Q: How can a small helical protein grip a surface where hydrophobic side chains sit among charges and exposed backbone? That is the problem posed by this site on a putative zinc ribbon domain-containing protein.

The target sequence is: MEQKICQSCGMPLEDEKDLGKNSDGSRSADYCCYCFSNGNFIKDETLEEMIESCIPFRISEDCPDAETARINMMSYMPNLKRWRKK

The starting 94-residue minibinder is: GSSEGLSPAQLDAKMARTRKRIDGGIAAYEKKFDEAFAKGEYRKAELALIDLQHYPKWKQYDYRKHKNHPHMQKVFATFDRVIAKLAAMLKAAQ

Predicted structure:
């Protein structure tokens, strides 16, 4: 199956238990359980607020500092379902 | 930066710096939890714990090629210990 990513935070979704839950208890097709529960996003936040909170998650060997992480997230996060133009 | 072509000593030094950075992040989320918890702001404390549960999922993916490296094993042990402690604190308060 193709690799899926959380349409809120970009995290790879490799295990069904990492999927969030819809209001009817079924697993979300789009969002991880750290972003989405009971049919709602867990945090009421802007894209900019999400990016800042995710900086520690995204720093790694290939992304060594906060500015690099911010630029990387800005390259794709606006196009995710949660953040796309409304 | 890349880990490709690193000697075992160079890789160990790089993983030690990674562990220090991640340990700092864990401490920052724990501080956020503790401040909210002390004020009785249990929803805010819960959100900090959710972030701390989210964090190791990213690190498991990022460092999958080094999952058995001693520094990475200690990183994940620290995540487990802190998460369990904070979860127990919330449970006892409710």

A: It has to cover nonpolar surface while giving partners to the polar groups it shields from water. All structures and binding effects here are computed, not measured.

Q: What does I50H do, in the binder's second helix?

A: It is expected to reduce affinity. Ile50 rests against target Tyr34. Histidine keeps that contact, adds a hydrogen bond to its backbone and reaches target Ile42, but binder Arg21 and Gln53 each lose an interaction, which may outweigh the gain.

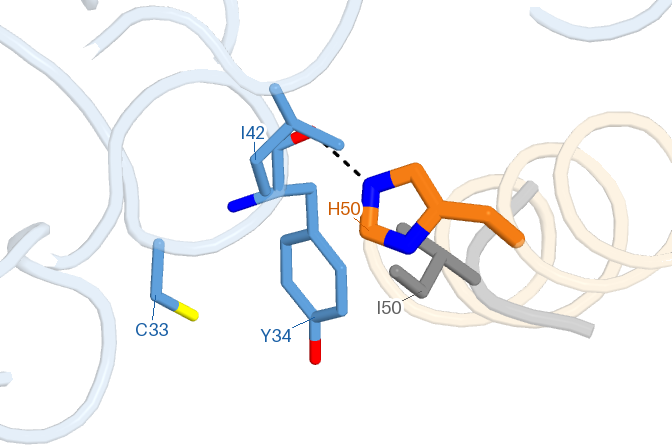
I50H, with the old side chain gray, the new one orange, and target Cys33, Tyr34 and Ile42 blue. The close-ups each come from a single predicted structure, whose polar contacts are dashed; the text counts only contacts that most of the models share.

Q: And D51Y, next door?

A: This candidate is expected to reduce affinity sharply. Asp51 forms a salt bridge with target Lys43. Tyrosine touches target Lys43, Ser53 and Phe57 and hydrogen-bonds to target Glu45, yet these contacts apparently cannot replace the charge pair.

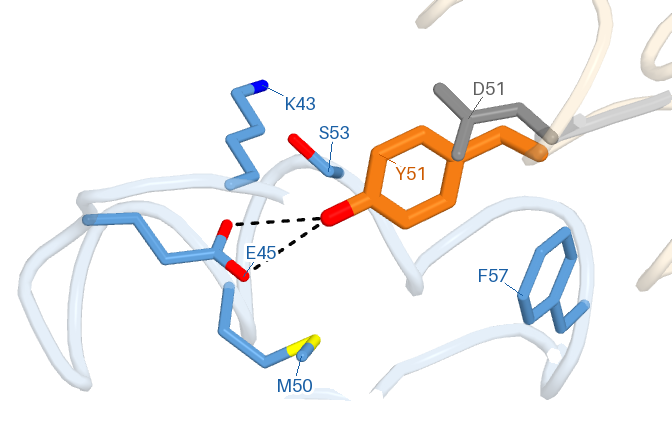
D51Y beside target Lys43, Glu45, Ser53 and Phe57.

Q: What about Y55S, a turn along?

A: A large reduction in affinity is expected. Tyr55 lies against target Pro56 and Phe57, a nonpolar patch that serine is probably too small to cover. The candidate has no reliable pose, so its contacts are unknown.

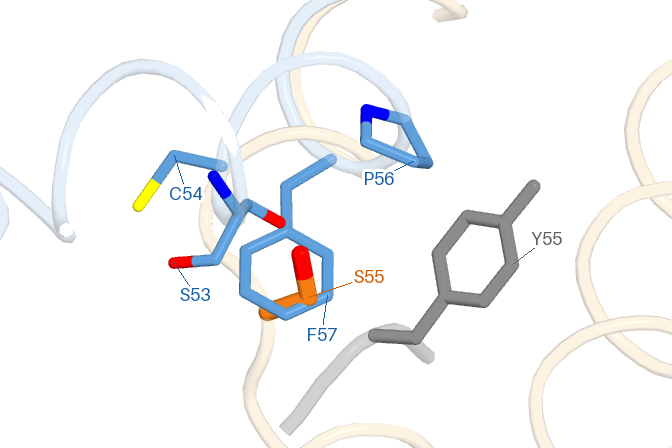
Y55S laid onto the earlier pose, near target Pro56 and Phe57.

Q: How does S3T+K59R fare?

A: The pair is expected to reduce affinity. Position 3, in the binder's N-terminal loop, makes no lasting contact either way. Lys59, in the second helix, hydrogen-bonds to the backbones of target Phe57 and Ile59 and leans on the former; arginine keeps only the bond to target Phe57. Its broader tip may fit less well.

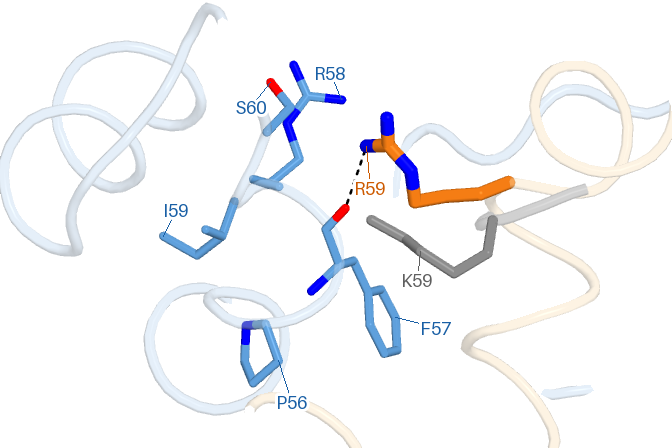
K59R beside target Phe57 and Ile59.

Q: What happens with D51Y+Y63H?

A: Expected affinity falls steeply, and no dependable pose emerges. The candidate replaces both salt-bridging Asp51 and Tyr63, which touches target Glu61. Since D51Y alone is very costly, the share of Y63H is unclear.

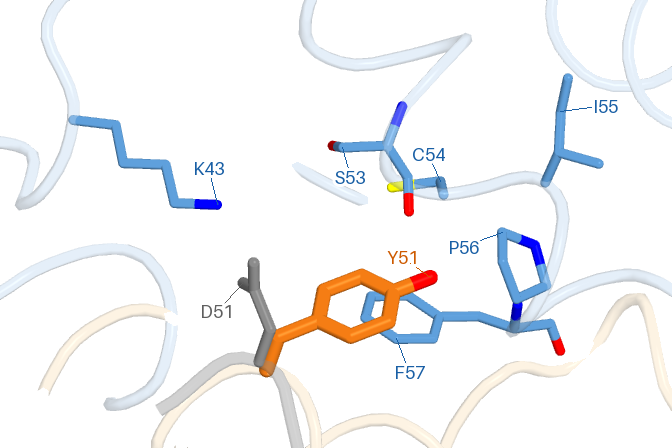
D51Y laid onto the earlier pose, near target Lys43, Ser53 and Phe57.

Q: And S3K+Y61E?

A: These replacements are expected to reduce affinity. Position 3 remains unengaged. In the second helix, Tyr61 covers target Pro12, whereas glutamate finds no steady partner, and binder Trp58 leaves that proline too. Losing aromatic cover for its ring is a plausible cause.

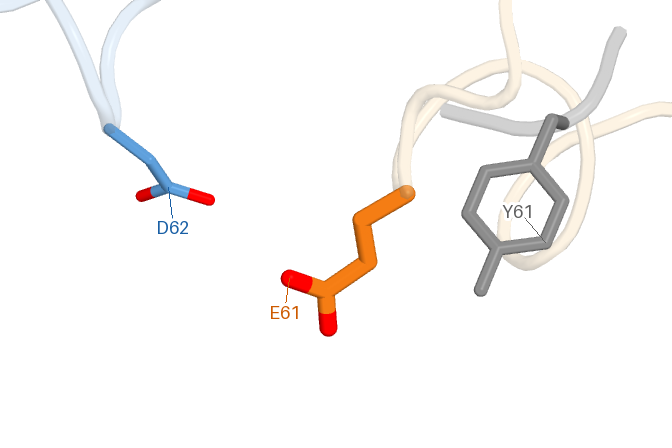
Y61E near target Asp62, with the old binder laid onto the new pose.

Q: What does S3T do alone?

A: It is expected to enhance affinity, and this candidate becomes the parent sequence. Neither serine nor threonine holds the target, so the effect looks indirect: binder Thr18 gains a hydrogen bond and Arg21 a salt bridge to target Glu61, while binder Lys57 settles against target Asp18. This also points to K59R as the liability in S3T+K59R.

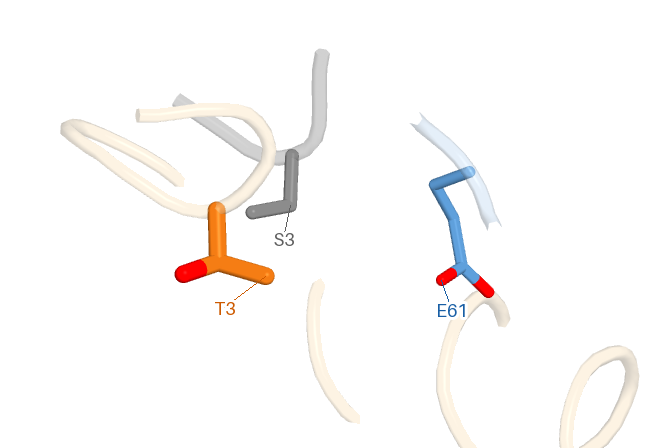
S3T with target Glu61.

Q: How about K59Q?

A: Expected affinity stays about level, so the parent sequence stands. Glutamine keeps the hydrogen bond to target Phe57 but drops the one to target Ile59. Arginine drops it too, so that loss alone cannot explain K59R.

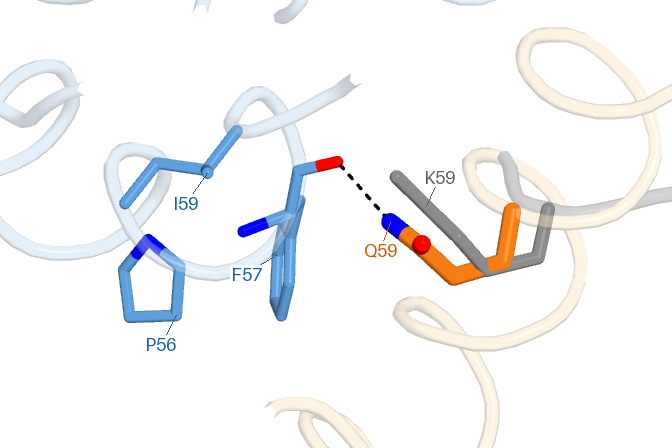
K59Q beside target Pro56, Phe57 and Ile59.

Q: And K57I, in the same helix?

A: It is expected to reduce affinity greatly. Lys57 lies along target Met11 and Tyr34 and, despite nearby target Lys17, forms a salt bridge with target Asp18. Isoleucine keeps none of these contacts, suggesting that the position needs both reach and positive charge.

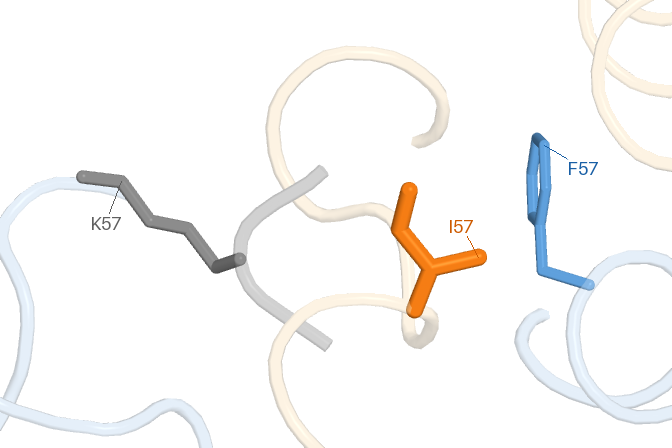
K57I near target Phe57, with the old binder laid onto the new pose.

Q: What comes of I50V+Y61D?

A: Affinity is expected to be much reduced. Valine still meets target Tyr34, but aspartate gives up the tyrosine's contacts with target Pro12 and Glu14. Both candidates with an acid at binder position 61 suffer, perhaps partly through repulsion from target Glu14, though neither isolates that replacement.

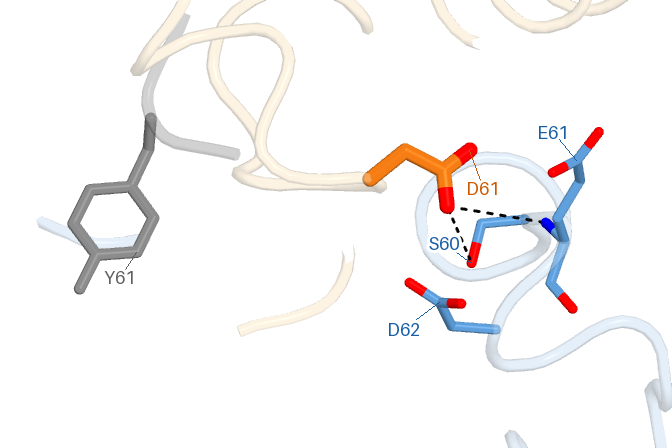
Y61D near target Ser60, Glu61 and Asp62, with the old binder laid onto the new pose.

Q: What about K14V, in the first helix?

A: Enhanced affinity is expected, and K14V joins the parent sequence. Valine touches target Glu61, as lysine does. Binder Ser2 now meets that glutamate too and hydrogen-bonds to target Asp62 through both backbone and side chain. The shorter valine may give the N-terminal loop room to approach.

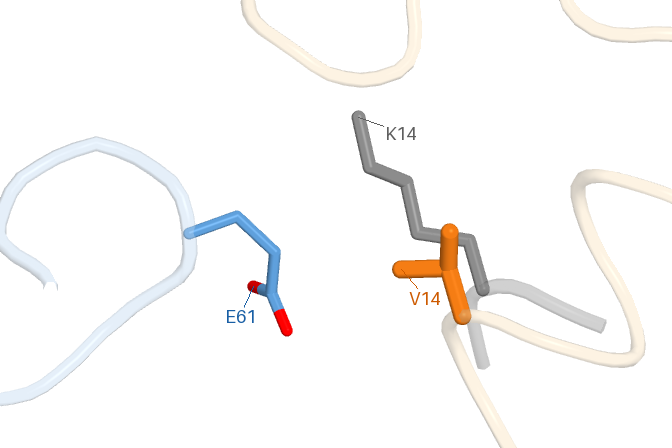
K14V beside target Glu61.

Q: And S2A+P56R?

A: Together they are expected to enhance affinity, and both are carried forward. Ala2 loses the side-chain bond to target Asp62 but keeps the backbone bond and the contact with target Glu61. Binder position 56 has no steady contact before or after, although its neighbors Tyr55 and Lys59 gain packing against target Pro56 and Phe57, respectively. Removing a proline may steady the second helix, but neither replacement can be credited alone.

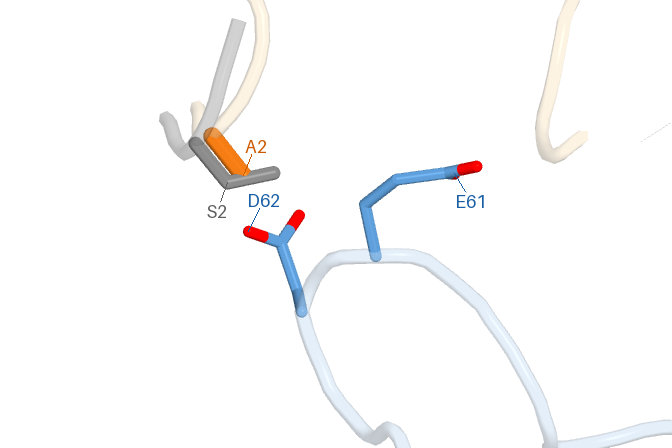
S2A beside target Glu61 and Asp62.

Q: How does G1H+R43Y compare?

A: No real change in affinity is expected, and neither is kept. The terminal glycine only grazes target Asp62, while histidine hydrogen-bonds to it. In the second helix, tyrosine forfeits the bond from Arg43 to the backbone of target Ile42. Gain and loss may cancel.

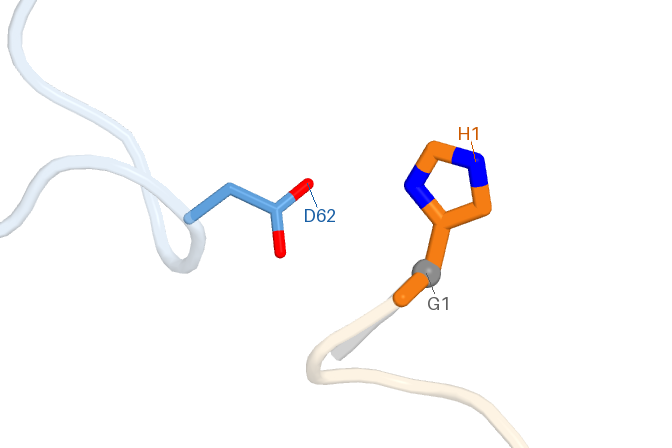
G1H beside target Asp62.

Q: What does K59Q do in this parent sequence?

A: It again leaves expected affinity about the same, and lysine stays. Of the lysine's contacts, glutamine retains only the bond to the backbone of target Phe57. A new salt bridge from binder Asp62 to target Arg58 may compensate.

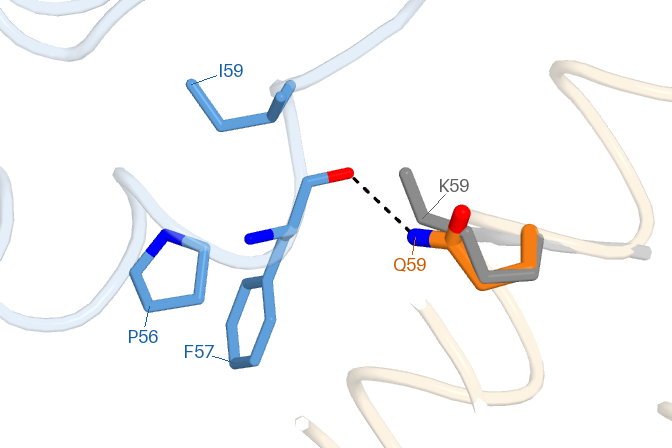
K59Q with target Pro56, Phe57 and Ile59.

Q: And A2M+Y55F?

A: Affinity is expected to hold steady, so the pair is not adopted. Met2 touches target Glu61 and Asp62 but lacks alanine's backbone bond. Phe55 covers target Pro56 and Phe57 as tyrosine does. Taken with Y55S, this suggests that the ring matters more than the hydroxyl.

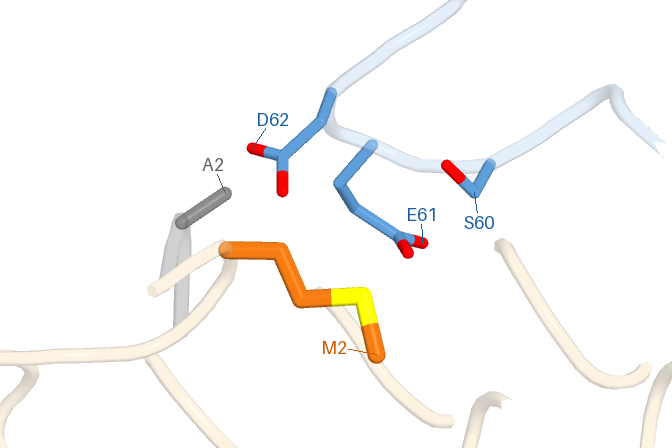
A2M beside target Ser60, Glu61 and Asp62.

Q: What about A84S, in the third helix?

A: Expected affinity is essentially unchanged, and alanine remains. Neither side chain engages the target, and binder Ile50 loses contact with target Ile42 at no evident cost.

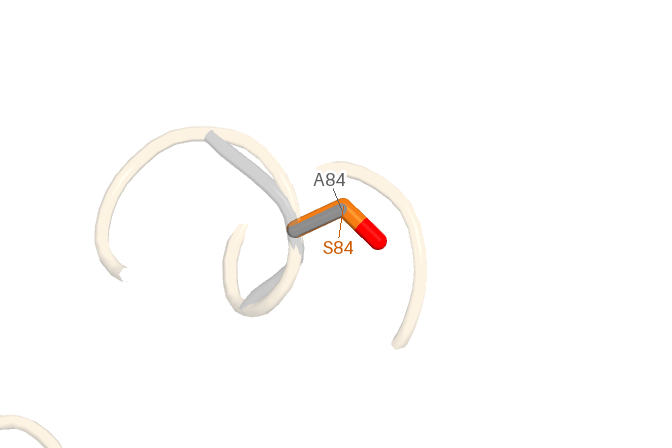
A84S, with no target residue close enough to be drawn.

Q: Which design comes out best?

A: The one carrying S2A+S3T+K14V+P56R, which is expected to enhance affinity greatly over the start and has a confidently predicted interface.

Its sequence is: GATEGLSPAQLDAVMARTRKRIDGGIAAYEKKFDEAFAKGEYRKAELALIDLQHYRKWKQYDYRKHKNHPHMQKVFATFDRVIAKLAAMLKAAQ

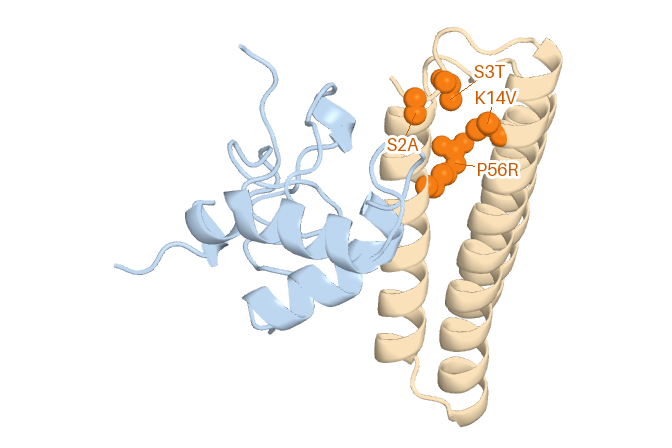
The final complex, with the target pale blue, the binder pale orange and side chains that differ from the start as orange spheres.

Q: So what does this target want from a binder?

A: The predictions favor an aromatic face on the second helix: a ring at position 55 over target Pro56 and Phe57, and Tyr61 over target Pro12. Binder His54 and Trp58 also line this surface, though neither is varied. Around them, the favored salt bridges join Asp51 to target Lys43 and Lys57 to target Asp18. Position 50 does better with isoleucine than histidine, and position 59 accepts lysine or glutamine as a donor to the target's backbone.

They also favor Thr3, Val14, an N-terminal loop whose backbone reaches target Asp62, and possibly removing the proline at binder position 56. They disfavor trading either salt bridge for an uncharged side chain, serine at 55, and probably arginine at 59 or an acid at 61.